The target is an AraC/XylS-type helix-turn-helix protein from Hungatella hathewayi, or possibly one domain of it.

Target sequence: MCRMTPRNKNSLIKKAVLLIQQNYSEDIGLEWLAGKLWVNSSYLSRLFSQEIGQSLTAYINQYRIEQAKRMISGSNMKLYEVAEKTGFSSSIVFSSVFKKITGETPTEYKKRML

Starting minibinder, 75 residues: PSPAELREMMKRAAKIVNEAMKHANDKEEDAINKAVAPGEQSLDALVDYLKTSGLSPKVQRALYTYFAAKYALEQ

Predicted starting complex, target first:
């Protein structure tokens, strides 16, 4: 049933990436993004993975962690605040995702940057 | 407990940990962050870590509750 051209698919994924980058600090995810783009969520999920090469969730988490690393390196912000400002639901989730992506805890990273 | 109840237990436990992080000194912050790896490994690994963590009983219970509920949801 999909009648989208390559240009339409490219435009949709560009809009998705922009929305993520503009809203990553908020409670966003697949359903929110699909709603913003007026598309079926299962379709968006498959297309995003196909075009970007990783899941939507993985992309959001990676982007959030890159922002978190900048906040940790650029300030004396408490890790609780970094977790909040990067949109993670809890400090536990933040620490888990940070270690999964970077290989070290936020505290270990912070100590290395001092 | 139902999946919804388990998710609520995780949410409440996470709130307790968030409050602890908000007021933590550097040592407490480090100790809480270090609990996540053993917590994701197994409940036994988490308990072993918590015994020597220096964290308050309230925070230890919250960390345990979070991961126990998480494991129950994964069943």
């Amino acid at each position: 049933m999909c009648r989208m051209t390559p240009r339409n698919k490219n435009s949709l994924i560009k809009k998705a990436v922009l929305l993520i980058q503009q809203n990553y600090s908020e409670d966003i995810g697949l359903e929110w993004l699909a709603g913003k783009l007026w598309v079926n969520s299962s379709y968006l999920s498959r297309l995003f993975s196909q075009e970007i090469g990783q899941s939507l969730t993985a992309y959001i988490n990676q982007y959030r962690i890159e922002q978190a690393k900048r906040m940790i390196s650029g300030s004396n912000m408490k890790l609780y605040e970094v977790a909040e400002k990067t949109g993670f639901s809890s400090s536990i989730v933040f620490s888990s995702v940070f270690k999964k992506i970077t290989g070290e805890t936020p505290t270990e990273y912070k100590k290395r940057m001092l | 407990p139902s999946p919804a109840e388990l998710r609520e237990m995780m949410k409440r436990a996470a709130k307790i940990v968030n409050e602890a992080m908000k007021h933590a000194n550097d040592k407490e912050e480090d100790a809480i962050n270090k609990a996540v790896a053993p917590g994701e490994q197994s409940l036994d690994a988490l308990v072993d870590y918590l015994k020597t963590s220096g964290l308050s009983p309230k925070v230890q219970r919250a960390l345990y509750t979070y991961f126990a509920a998480k494991y129950a949801l994964e069943q």

The site is largely helical. Hydrophobic Leu79, Tyr80 and Ile92 lie among the hydroxyls of Ser90, Ser91, Ser95, Ser96 and Thr107, along with Lys78, Lys99, Lys110 and Lys111. The binder meets it with helices 1, 2 and 4 and a loop. Every structure and binding effect here is computed, not measured.

The starting design is the first lead. Computationally, the variant carrying A14Q, A24W and V36Y binds far less favorably. No reliable pose emerges. In the lead, binder Ala14 grazes target Ser90 and Ile92, Ala24 hydrogen-bonds through its backbone to Lys78, and Val36 rests against Ser95 and Ser96. All three replacements add bulk, so crowding is plausible.

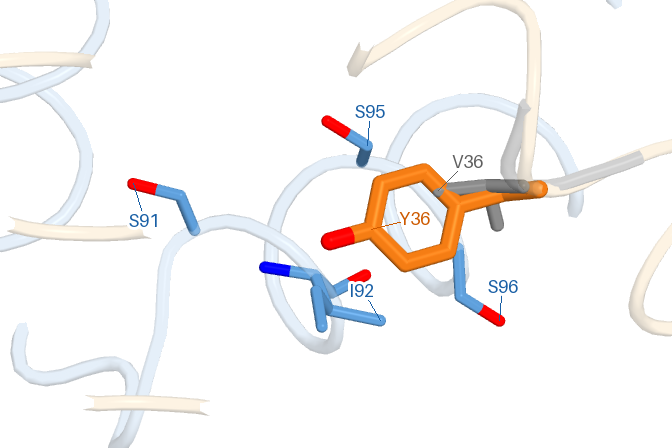
V36Y overlaid on the lead's pose near Ser95 and Ser96, with the old side chain gray, the new one orange and target residues blue. The close-ups each come from a single predicted structure, whose polar contacts are dashed; the text goes by what most predictions agree on, which may be fewer bonds.

For V17Y, K22A and Y66F, the computed outcome is strongly negative, again without a dependable pose. Binder Val17 and Tyr66 normally flank target Ile92, while Lys22 lies against Tyr80. A ring at 17 may not fit, and alanine at 22 probably cannot reach Tyr80.

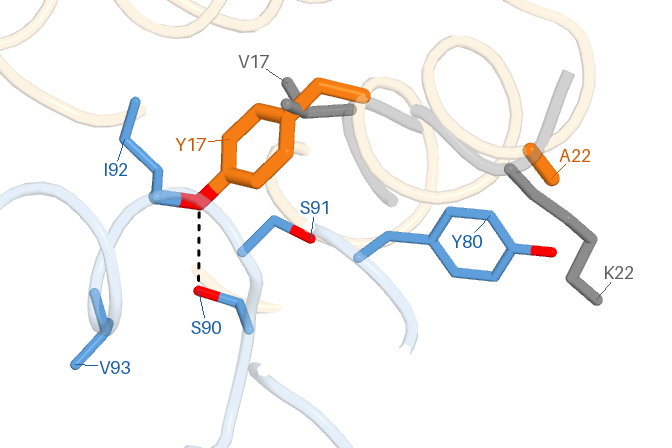
V17Y and K22A with target Tyr80 and Ile92.

V17F, N18I and D30H merit a look because together they severely impair predicted binding, leaving the pose uncertain. Besides enlarging Val17, they remove the binder's Asn18 amide, which hydrogen-bonds to target Ser91, and its Asp30 charge, which pairs with Lys111. Isoleucine's side chain cannot hydrogen-bond, and histidine offers no negative charge.

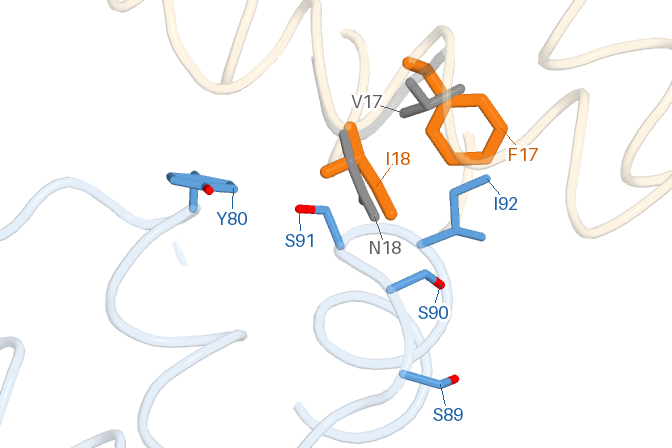
N18I and V17F overlaid on the lead's pose near target Ser90, Ser91 and Ile92.

By the model's reckoning, the M21R, E29M, V36Q variant is a much weaker binder, with no trustworthy placement. In the lead, binder Glu29 bonds to the backbone of target Leu79 and forms a salt bridge with Lys110. Methionine is unsuited to both jobs. Arginine at 21 may also be unwelcome near target Lys78, and glutamine makes position 36 polar.

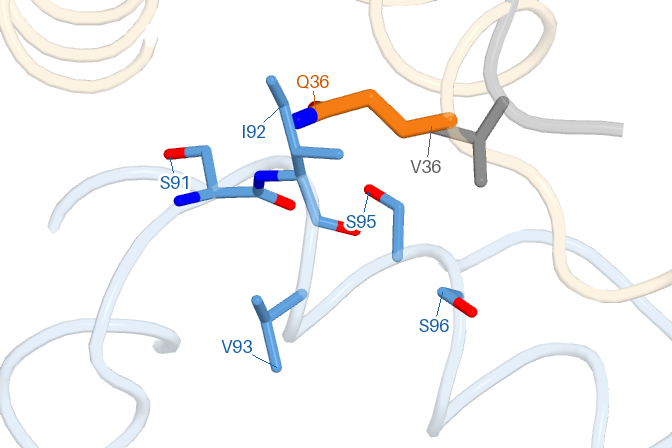
V36Q overlaid on the lead's pose near target Ile92, Ser95 and Ser96.

K22W, E29N and A37Q are expected to weaken binding greatly, and no convincing complex forms. The Glu29 acid gives way to a shorter amide, while larger side chains replace binder Lys22 beside target Tyr80 and Ala37 beside Lys99. Their separate effects cannot be untangled.

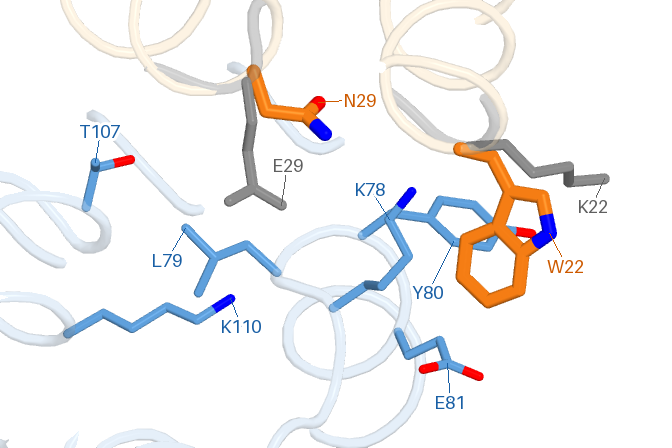
E29N and K22W overlaid on the lead's pose near target Leu79, Tyr80 and Lys110.

Following N18D, D30E and V36I, predicted binding is enhanced. Binder Asp18 keeps the Ser91 hydrogen bonds and adds contact with target Tyr80. Glu30 preserves the Lys111 salt bridge, and Ile36, one carbon larger than valine, now reaches Ile92. Binder Asn33 also gains contact with Thr105 and a bond to the Thr107 backbone. These modest changes seem to tighten the fit while preserving its chemistry. All three are carried forward in the new lead.

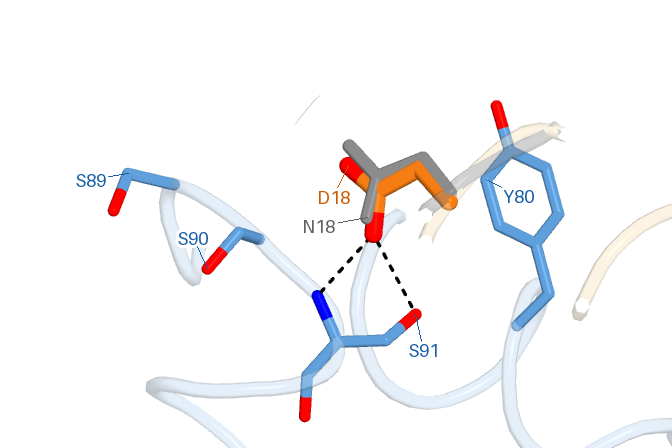
N18D with target Tyr80, Ser90 and Ser91.

In computation, the binder carrying E29Q, E30D and I36L binds comparably to the current lead, which stays. Binder Gln29 gives up the Leu79 hydrogen bond and the Lys110 salt bridge, Leu36 retains only Ser95, and the binder's Ala24 and Glu40 lose hydrogen bonds. Asp30 still pairs with target Lys111 and adds a bond to Thr107. The contacts do not fully explain why so much loss is tolerated.

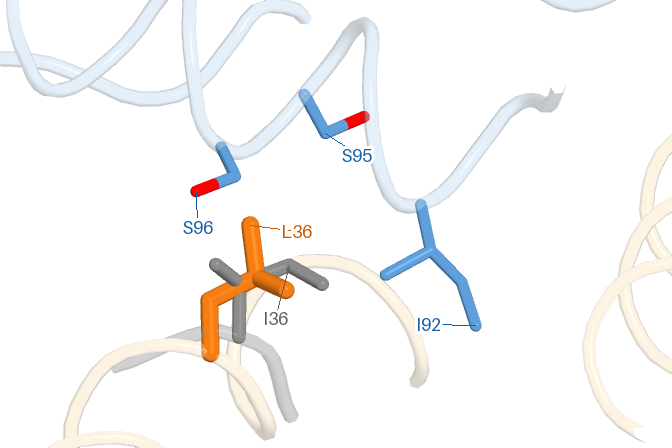
I36L with target Ile92, Ser95 and Ser96.

With I36Q, E40N and L63Q, the computed outcome is negative for binding. Binder Gln36 loses target Ile92 and Ser96, and the shorter Asn40 no longer hydrogen-bonds to Ser96. Position 63 only brushes Ile92, before and after. More polar surroundings may suit that hydrophobic target residue poorly.

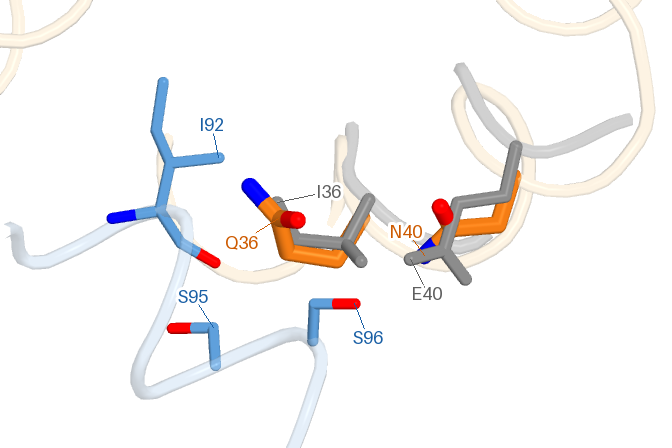
I36Q and E40N with target Ile92, Ser95 and Ser96.

V17M, D18W and Y66V are worth examining because they sharply impair modelled binding, and the pose becomes unreliable. Tryptophan puts a large ring where binder Asp18 bonded to target Ser91, while the other replacements reshape the packing around Ile92. Either disturbance could be responsible.

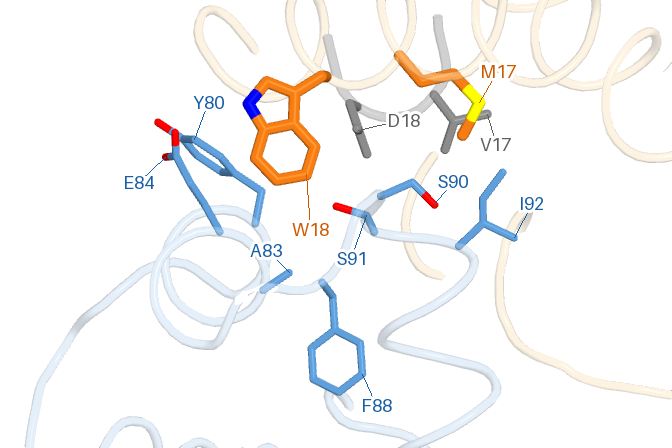
D18W and V17M with target Tyr80, Ser91 and Ile92.

The model rates the D18N, N33D, Y71F variant about as good a binder as the current lead, which is retained. Binder Asn18 keeps its Ser91 bonds but loses Tyr80. Asp33 maintains the bonds to target Ser95 and Thr107, adds one to Thr105 and touches Pro106. Position 71 makes no lasting contact in either form. Amide and acid both appear workable at 18 and 33.

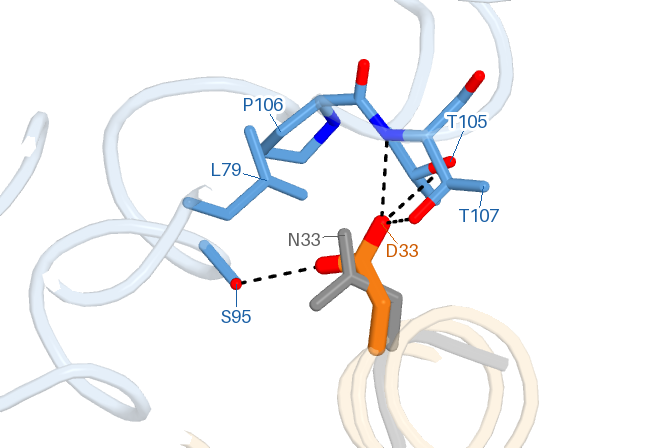
N33D with target Ser95, Thr105, Pro106 and Thr107.

D18Y, N33H and Y66F are expected to weaken binding substantially. Binder Tyr18 touches target Tyr80 but loses Ser90 and Ser91. His33 holds Ser95 but loses Thr107, and the binder's bonds to Lys78 and Leu79 disappear. Phe66 still meets Ile92, so the rings at the two polar positions are the likelier cause.

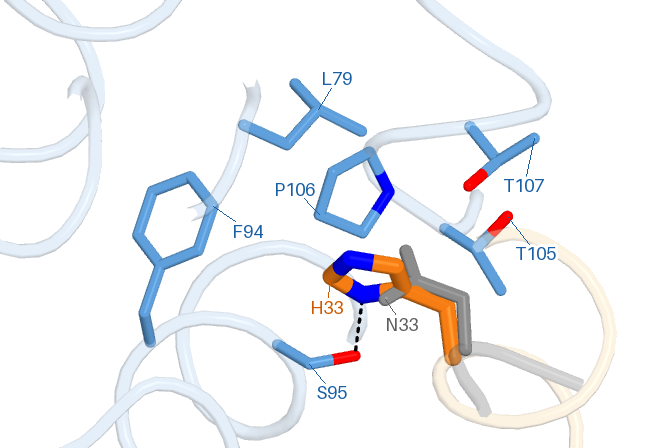
N33H with target Ser95, Pro106 and Thr107.

After N33D, P38K and E40L, predicted binding is enhanced. Binder Asp33 keeps the Ser95 and Thr107 bonds and shifts its packing from Thr105 to Pro106. Leu40 trades a hydrogen bond for packing against target Ser96 and Lys99, whose long aliphatic stem can suit leucine, while Ile36 slips off Ser96. Lys38 has no stable target contact, though removing proline may steady helix 2. The gain cannot be assigned to one replacement, and all three pass into the new lead.

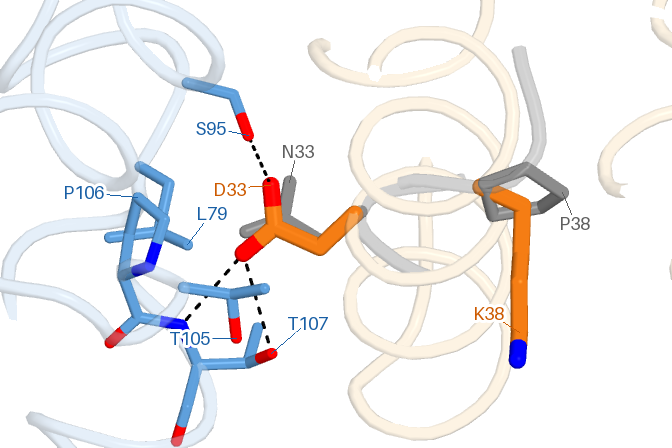
N33D and P38K, with target Ser95, Pro106 and Thr107.

Computationally, the binder with A24L, D33L and I36F compares very unfavorably with the current lead. Binder Leu33 abandons the hydrogen bonds to target Ser95 and Thr107 and touches Leu79 instead. Phe36 moves from Ser95 toward Ser91, and Leu24 loses the backbone bond to Lys78. Binder Asp26 and Glu29 now form salt bridges with Lys78, but these apparently cannot compensate for the lost bonds.

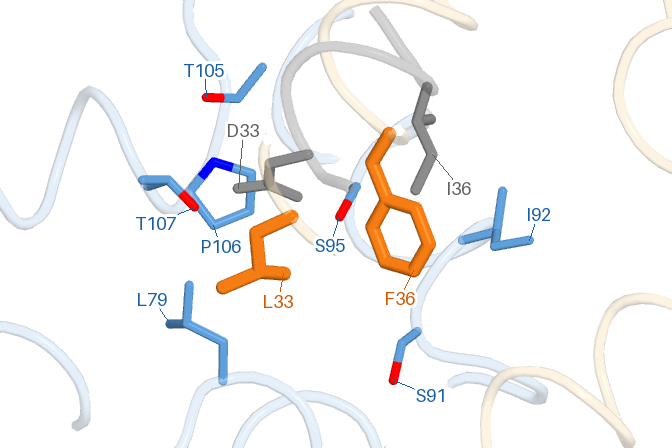
D33L and I36F with target Leu79, Ser91, Ile92, Ser95 and Thr107.

The computed result for V17A, I36L and L40I is strongly negative for binding. Binder Ala17 and Leu36 keep their predecessors' partners, while Ile40 retains target Ser96 but loses Lys99. Alanine may cover Ile92 less fully, but the contacts alone do not explain so large a drop.

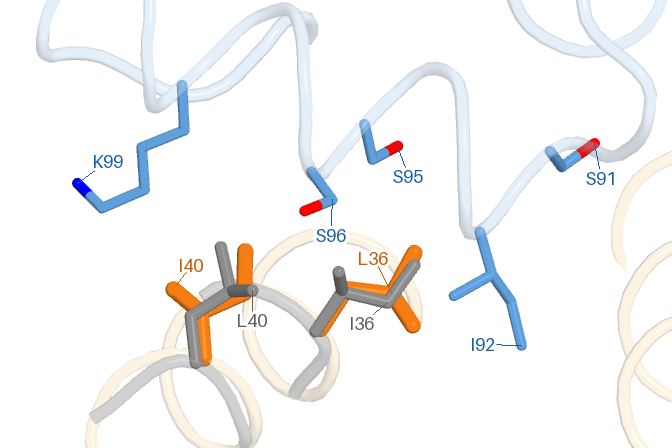
I36L and L40I with target Ile92, Ser95, Ser96 and Lys99.

E29V, D33R and I36Q deserve attention because they badly impair predicted binding, with no credible pose. The binder loses two acids that face a lysine-rich surface. Arginine is probably too long for the space Asp33 occupies between target Ser95 and Thr107, and glutamine again replaces a hydrophobic neighbor of Ile92.

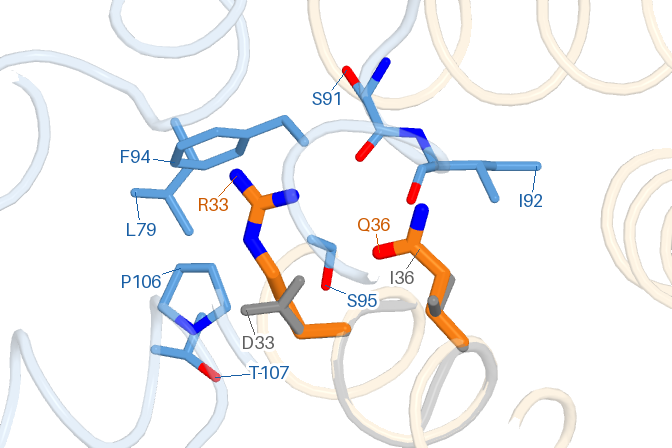
D33R and I36Q overlaid on the lead's pose near target Ile92, Ser95 and Thr107.

By the model's estimate, the M21F, I36F, Y66T variant is a far weaker binder. Binder Phe21 adds target Leu79 to its Tyr80 and Ser91 contacts, Phe36 adds Ser91, and Thr66 still touches Ile92. Yet binder Val17 loses Ile92 and Asp18 loses Tyr80, suggesting that the new rings push helix 1 out of place.

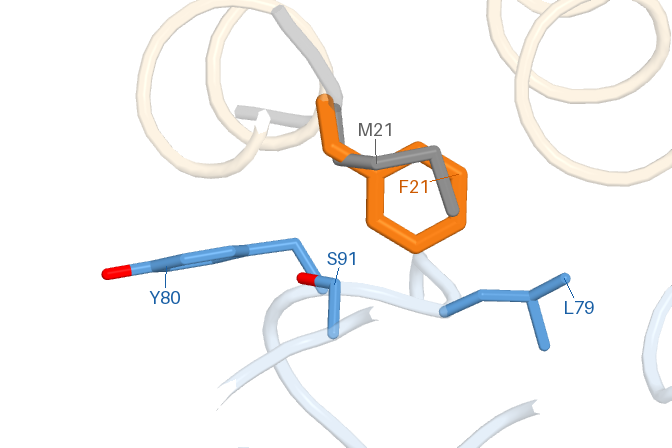
M21F with target Leu79, Tyr80 and Ser91.

The best design overall carries N18D, D30E, N33D, V36I, P38K and E40L. It is predicted to bind far better than the start, with a confidently modelled interface.

Final sequence: PSPAELREMMKRAAKIVDEAMKHANDKEEEAIDKAIAKGLQSLDALVDYLKTSGLSPKVQRALYTYFAAKYALEQ

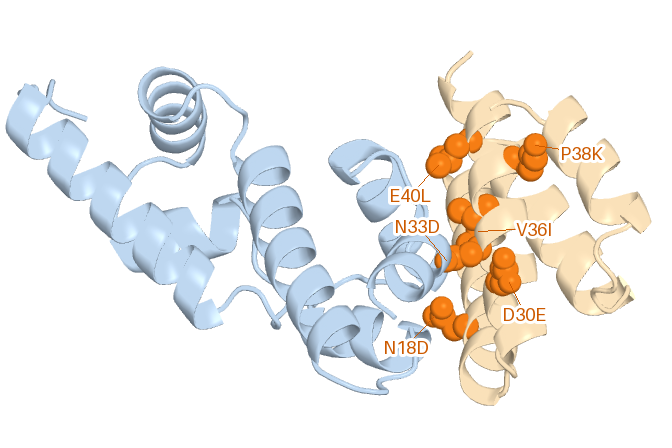
The final complex, with the target pale blue, the binder pale orange and side chains changed from the start as orange spheres.

The predictions favor compact polar side chains at binder positions 18 and 33: aspartate or asparagine, bonding to target Ser91 and to Ser95 and Thr107, respectively. They favor hydrophobic cover for target Ile92 from Val17, Ile36 and Tyr66, with Met21 against Tyr80 and Leu40 against Ser96 and Lys99. An acid at 30 suits Lys111. Glu29 links Leu79 and Lys110, although glutamine is tolerated there in one combination.

Because replacements always come in groups, the warnings apply to patterns more than to single residues. The predictions disfavor aromatic rings at 17 and 36, glutamine at 36, and bulky or hydrophobic replacements for the hydrogen-bonding residues at 18 and 33.